# Mutations at the interface between a nanobody and a Streptomyces ArsR family regulator

## The starting complex

The starting design was a 122-residue nanobody set against the helices and strands of an ArsR family transcriptional regulator from Streptomyces. All structures and binding outcomes described here were computed, not measured.

Target sequence: MVNEQTGRWSFLTGYARVLIVVARDPAIRLCDIAAACHITERTAQNIVTGLEQAGYLRRERAGRRTRYILCLDGTLRHPTEAHLPVRALLELFTRHDGKR

Starting nanobody: QVQLVESGGALVQPGGSLRLSCAASGFTERYYEDRWYRQAPGKEREWVAGIGSLFGSPSYEDSVEGRFTISRDDARNTVYLQMNSLKPEDTAVYYCTKLIPDSRDPEPKYYWGQGTQVTVSS

Here is the predicted structure of the unmutated complex.
Amino acid sequence: MVNEQTGRWSFLTGYARVLIVVARDPAIRLCDIAAACHITERTAQNIVTGLEQAGYLRRERAGRRTRYILCLDGTLRHPTEAHLPVRALLELFTRHDGKR
Amino acid sequence: QVQLVESGGALVQPGGSLRLSCAASGFTERYYEDRWYRQAPGKEREWVAGIGSLFGSPSYEDSVEGRFTISRDDARNTVYLQMNSLKPEDTAVYYCTKLIPDSRDPEPKYYWGQGTQVTVSS
């Protein structure tokens, strides 16, 4: 729960939001990740690095552009959810129409 | 046994169009990425386009964006590459692939087709 925040919380972390955005567009640019998630580019970079270090995505070069490979079989990290692959989380968003 | 078979490669004039197909059989994975690669003589194989199985959002290498369209027909188990405004630089053997990442393995598993030749010349 949030102690240093204004008492407003959300169900998803920034890590989950970044992962969802990258899964939708594996060639997305860092500035567009930041814009979509309403965070700074520095924060987006730190989150992408954390996701990569945890094995949920890998970066590869595609010409001059960064492209992501998603490793969606990795499990959620907290022990209460560790029996579920991260793709189960992402599947909640495949039926959404938020992007129209 | 997984098999990927490309078709649709041909000789075309600059500015022309082609549609490549990649028919899959024996493939049962639910979470993977479909990709097209191409290889010109004397050059390394390069990524062209991709479309993931989960969100179905396409992505493209910069030089083909706006001209090529990747799509998938799940009922036919077939992936397409629509190529418009073709240029001599697009001349290559085109390969389809299915890529399956595994979080426990540093190397993703690739299944490859045998390739189809696209030639763009006057």

Residues are numbered sequentially along each chain, not by an antibody scheme. In CDR1 and CDR2, Y31, L54 and F55 rested on the target's helices, while P101 and S103 of CDR3 met its I69–D73 stretch. Binder E33 and R35 formed salt bridges with target R67 and E60, respectively, and the framework contributed packing through W47 and salt bridges to target R65. Each design was made from, and compared with, the best so far, called the template.

## CDR2 and the target helices

The design L54→V + S57→T + D102→Y scored below the template. Binder L54 had packed against target L90, E91 and T94, and S57 had hydrogen-bonded to the backbone of target R24. The β-branched replacements may have fitted poorly, but no reliable pose emerged and the three effects could not be separated.

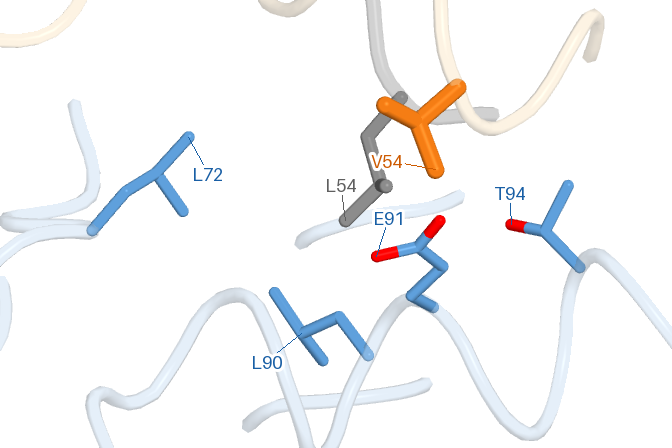
L54→V beside target L72, L90, E91 and T94, with the old side chain gray, the new one orange and target residues blue. Each close-up shows one of several predicted models, with close polar atoms joined by dashes; some don't hold up in repeat predictions, and the text doesn't count them.

With F55→L, the modelled interface deteriorated. The binder's phenyl ring had spanned two target helices, touching A23 and R24 on one and F93 and T94 on the other. The variant's placement was uncertain, but leucine probably offered too little surface to bridge them.

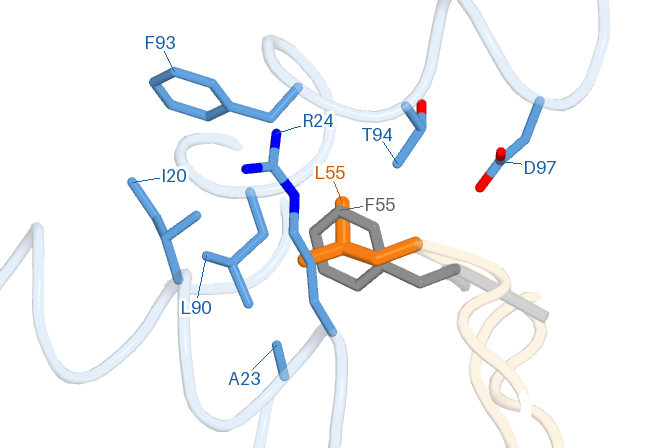
F55→L among target A23, R24, F93 and T94.

## The strand face and its surroundings

P101→F scored above the starting design and became the template. Proline had contacted target I69, L70 and C71; phenylalanine kept these and also reached L57 and R58, suggesting that a broad nonpolar ring covered the strands better. Binder E107 also gained a salt bridge to target R58, and binder Y110 a hydrogen bond to target E60.

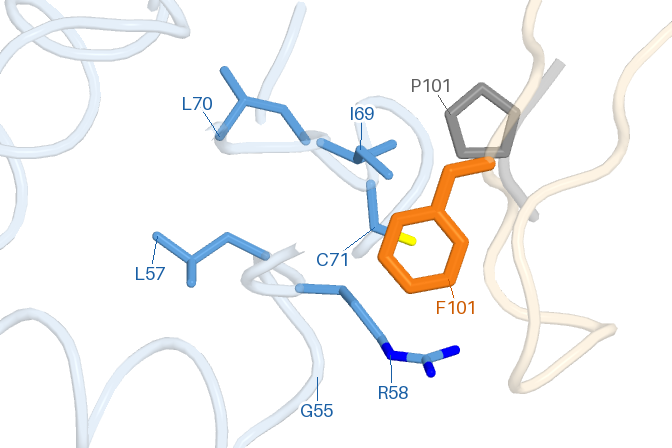
P101→F with target L57, R58, I69, L70 and C71.

S57→Q left the score about level and was not retained. Serine only grazed target R24 in this template, whereas glutamine packed against it. Binder F101 meanwhile lost contact with target L57, possibly offsetting any gain.

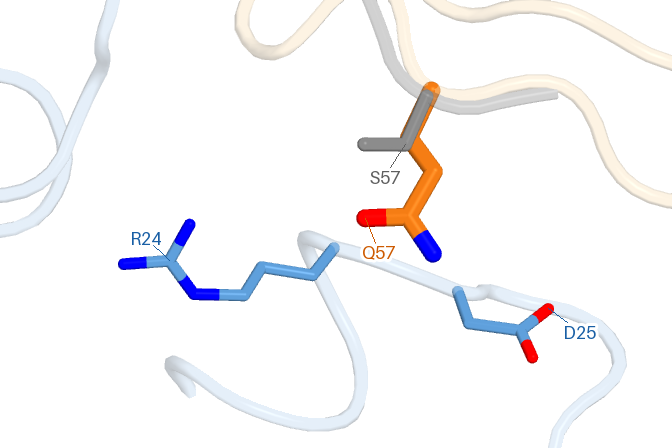
S57→Q next to target R24 and D25.

R35→K scored far below the template. The binder's arginine had paired with target E60 and lain against target R67 despite their like charges. Lysine kept the positive charge but lacked the flat guanidinium group that may have made this tolerable. No dependable pose was available to check the idea.

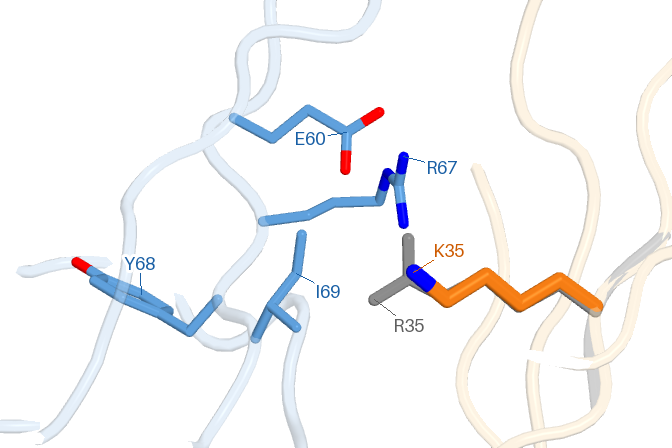
R35→K, overlaid on the template's pose, near target E60 and R67.

The modelled interface deteriorated sharply with L99→F. Leucine in CDR3 had rested on target I69, and the variant could not be placed with confidence. A rigid ring may have been too bulky for that space.

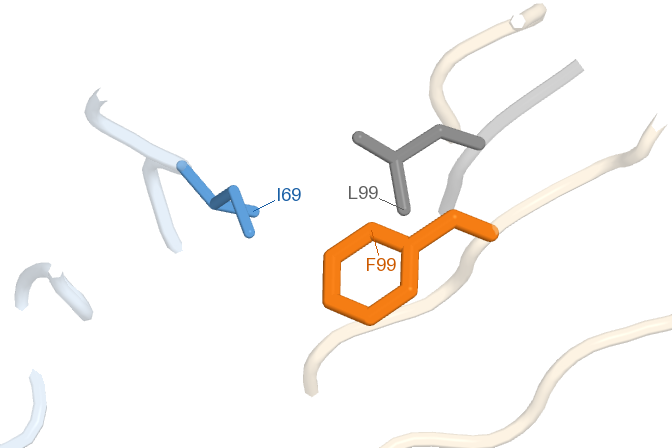
L99→F beside target I69.

## Combinations across the binding loops

Y31→E + L54→S + F55→A scored far below the template. Binder Y31 had contacted target L72, R87 and E91, while L54 and F55 covered the adjoining helical surface. Removing so much nonpolar bulk plausibly explained the lack of a settled pose, although no single mutation could be blamed.

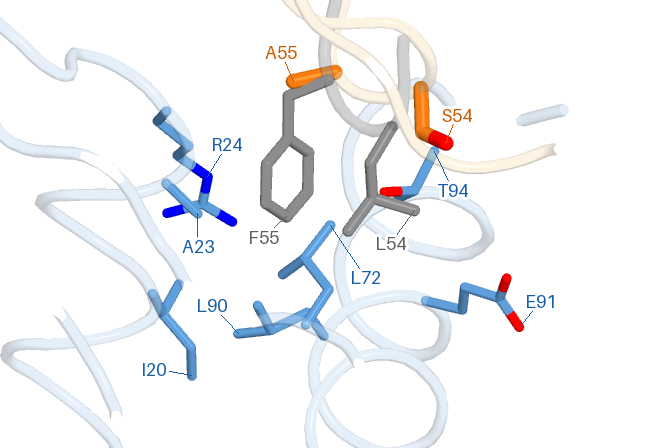
F55→A and L54→S, overlaid on the template's pose, with target A23, R24, L90, E91 and T94.

For S57→R + S59→G + F101→Y, the modelled interface deteriorated greatly, leaving no trustworthy pose. Both serines had made only glancing contacts, whereas F101 was well packed on the target's strands. A hydroxyl in that patch, a positive charge beside target R24 or a looser backbone could each have contributed.

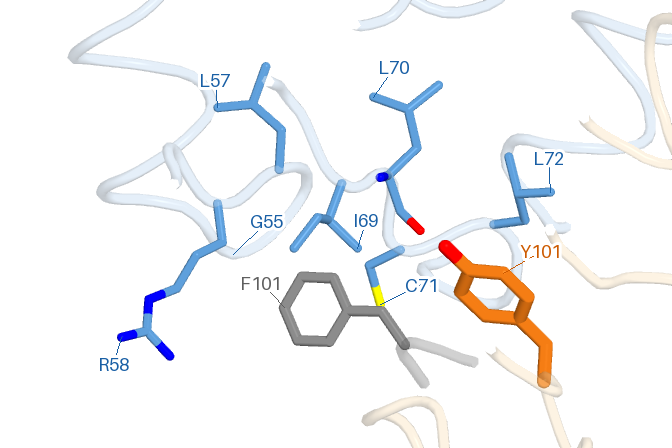
F101→Y, overlaid on the template's pose, among target L57, R58, I69, L70 and C71.

R35→D + L54→F + L99→V scored far above the template, and all three were carried forward with F101. Aspartate gave up the salt bridge to target E60 but formed one with R67, replacing a like-charge pairing with an attraction. Binder F54 kept leucine's contacts with target L90 and E91 and added L72, R87 and T94, while V99 stayed on target I69. Binder P108 also settled against target R58, and Y110 moved its hydrogen bond from target E60 to R67. Better charge matching and wider packing were both plausible causes, but neither was isolated.

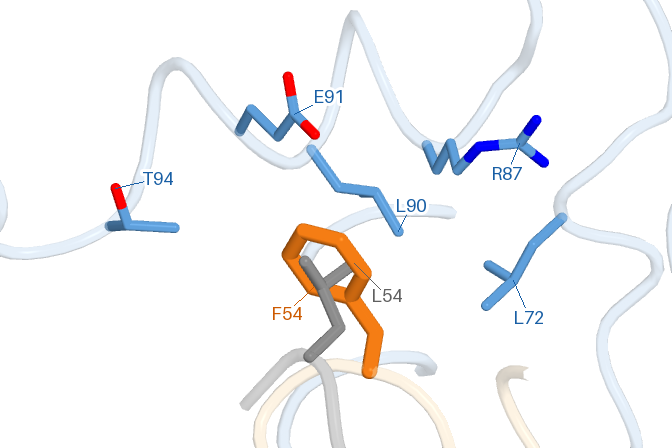
L54→F with target L72, R87, L90, E91 and T94.

Y31→E + F54→Y + S57→H scored far below this new template and gave no reliable pose. Binder Y31 and F54 had shared target L72 and R87, and S57 had bonded to the backbone of target R24. Glutamate may have been repelled by target E91, though the added hydroxyl or the larger histidine could also have interfered.

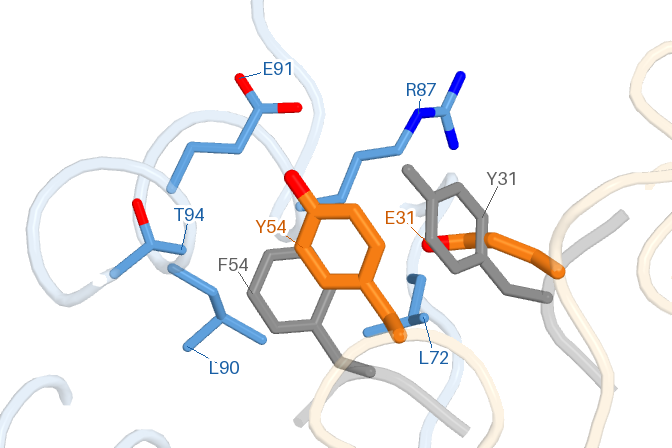
F54→Y and Y31→E, overlaid on the template's pose, near target L72, R87 and E91.

## The interface rim

R30→K made no appreciable difference, and the template kept arginine. Neither side chain at this CDR1 position made a lasting contact with the target, consistent with a neutral exchange.

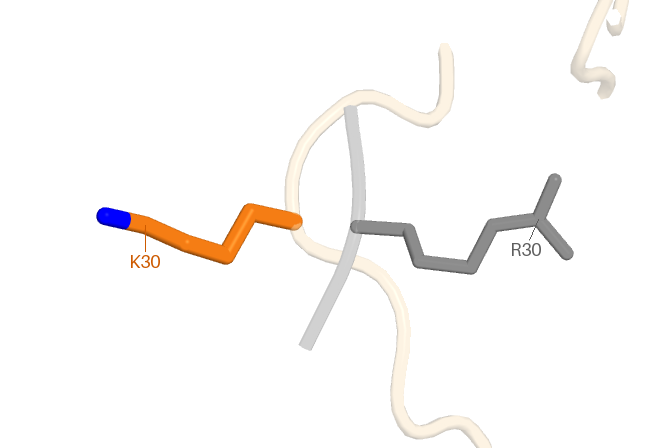
R30→K, with no target residue near enough to be drawn.

The modelled interface improved with D102→H, which joined the template. The binder's aspartate had sat close to target D73, another acid. Histidine only brushed target C71 and D73, so relief of repulsion seemed a likelier cause than new packing.

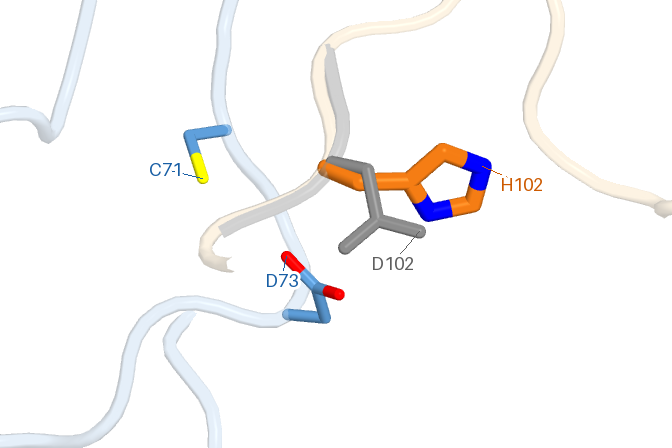
D102→H beside target C71 and D73.

## Contacts around target I69

F54→L + F101→S + H102→V scored far below the template. Binder L54 held only target L90 and T94, and S101 only target C71, while V102 was as peripheral as histidine. Binder E33 and Y37 also lost their bonds to target R67, and S103 its packing on target D73. The pattern pointed to loss of the two phenyl rings, without showing which mattered more.

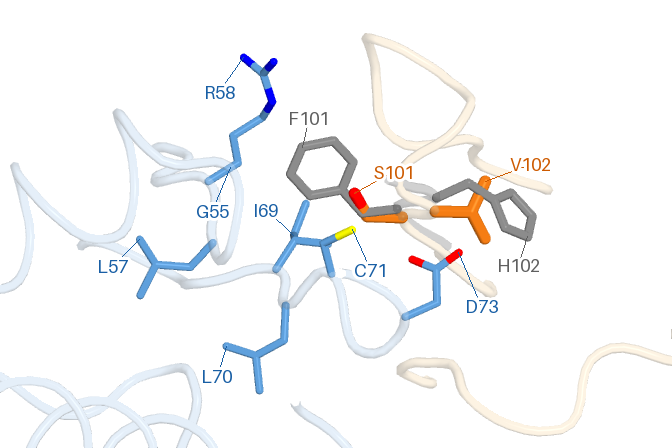
F101→S and H102→V with target L57, R58, I69, C71 and D73.

After Y110→N, the modelled interface deteriorated severely. The binder's tyrosine had lain across target E60 and I69 and hydrogen-bonded to R67. Asparagine was probably too short to do both jobs, although its placement remained unresolved.

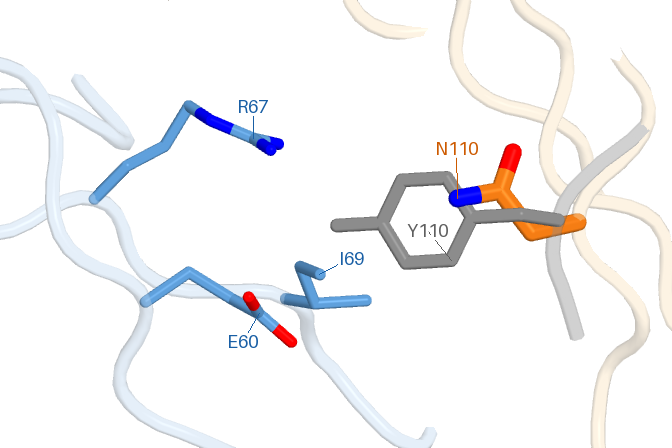
Y110→N, overlaid on the template's pose, near target E60, R67 and I69.

P108→D scored far below the template, with no convincing pose. Proline had packed against target R58 and I69 and may have stiffened CDR3. Any attraction between aspartate and target R58 apparently failed to compensate.

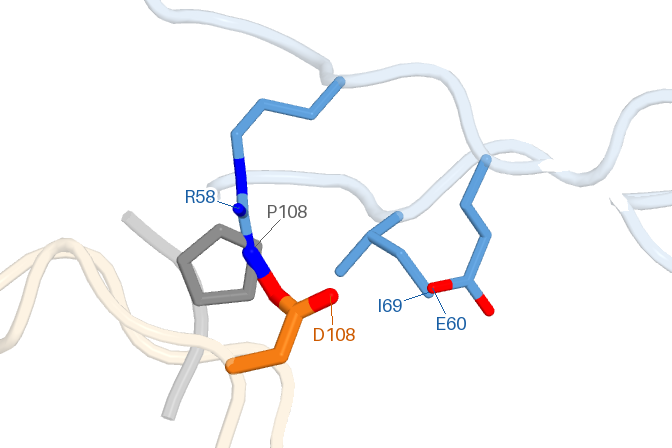
P108→D beside target R58, E60 and I69.

E33→Y scored roughly level with the template and was not adopted. Tyrosine exchanged the salt bridge to target R67 for packing on P26 and I69 and a hydrogen bond to the L70 backbone. Binder Y37 gained contacts with target E60, but F54, F55 and Y110 lost theirs with target L90, F93 and I69, respectively. Gains and losses appeared to cancel.

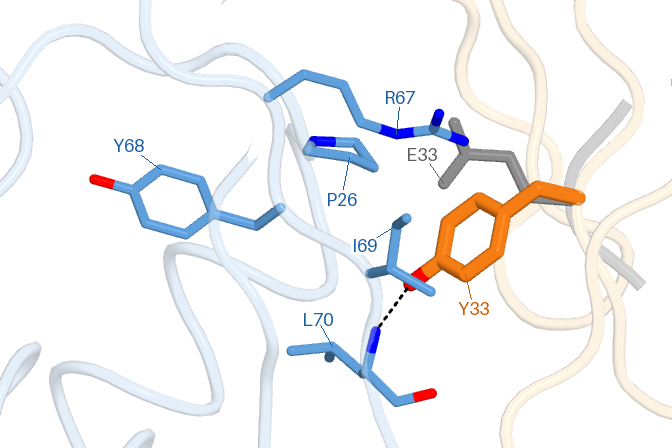
E33→Y among target P26, R67, I69 and L70.

## The final complex and the target's preferences

The best design carried R35→D + L54→F + L99→V + P101→F + D102→H. It scored far above the starting design, and its interface was predicted with confidence.

Final nanobody: QVQLVESGGALVQPGGSLRLSCAASGFTERYYEDDWYRQAPGKEREWVAGIGSFFGSPSYEDSVEGRFTISRDDARNTVYLQMNSLKPEDTAVYYCTKVIFHSRDPEPKYYWGQGTQVTVSS

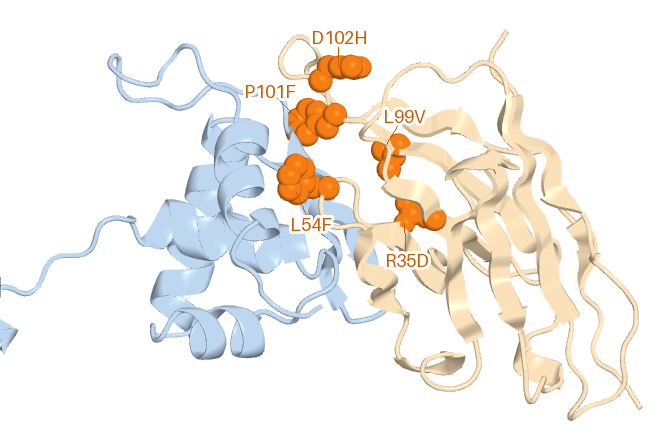
The final complex, with the target pale blue, the binder pale orange and side chains that differ from the start as orange spheres.

The predictions favored aromatic coverage of two target surfaces. On the helices, this came from binder Y31, F54 and F55, with S57 bonding to the backbone nearby. On the strands, it came from binder F101 and Y110, supported by P108 and an aliphatic residue at 99. Single mutations supported the choices at 55, 101, 108 and 110, whereas 31 and 54 were changed only in combinations.

The favored charge pattern placed binder acids opposite target arginines: E33 and D35 at R67, D62 at R29 and R65, and E107 at R58. Tyrosine was an equal alternative at binder position 33, and histidine was preferred to aspartate at 102, beside target D73. For predicted binding, the changes to avoid were shrinking the packed rings, lysine at 35, phenylalanine at 99 and aspartate at 108.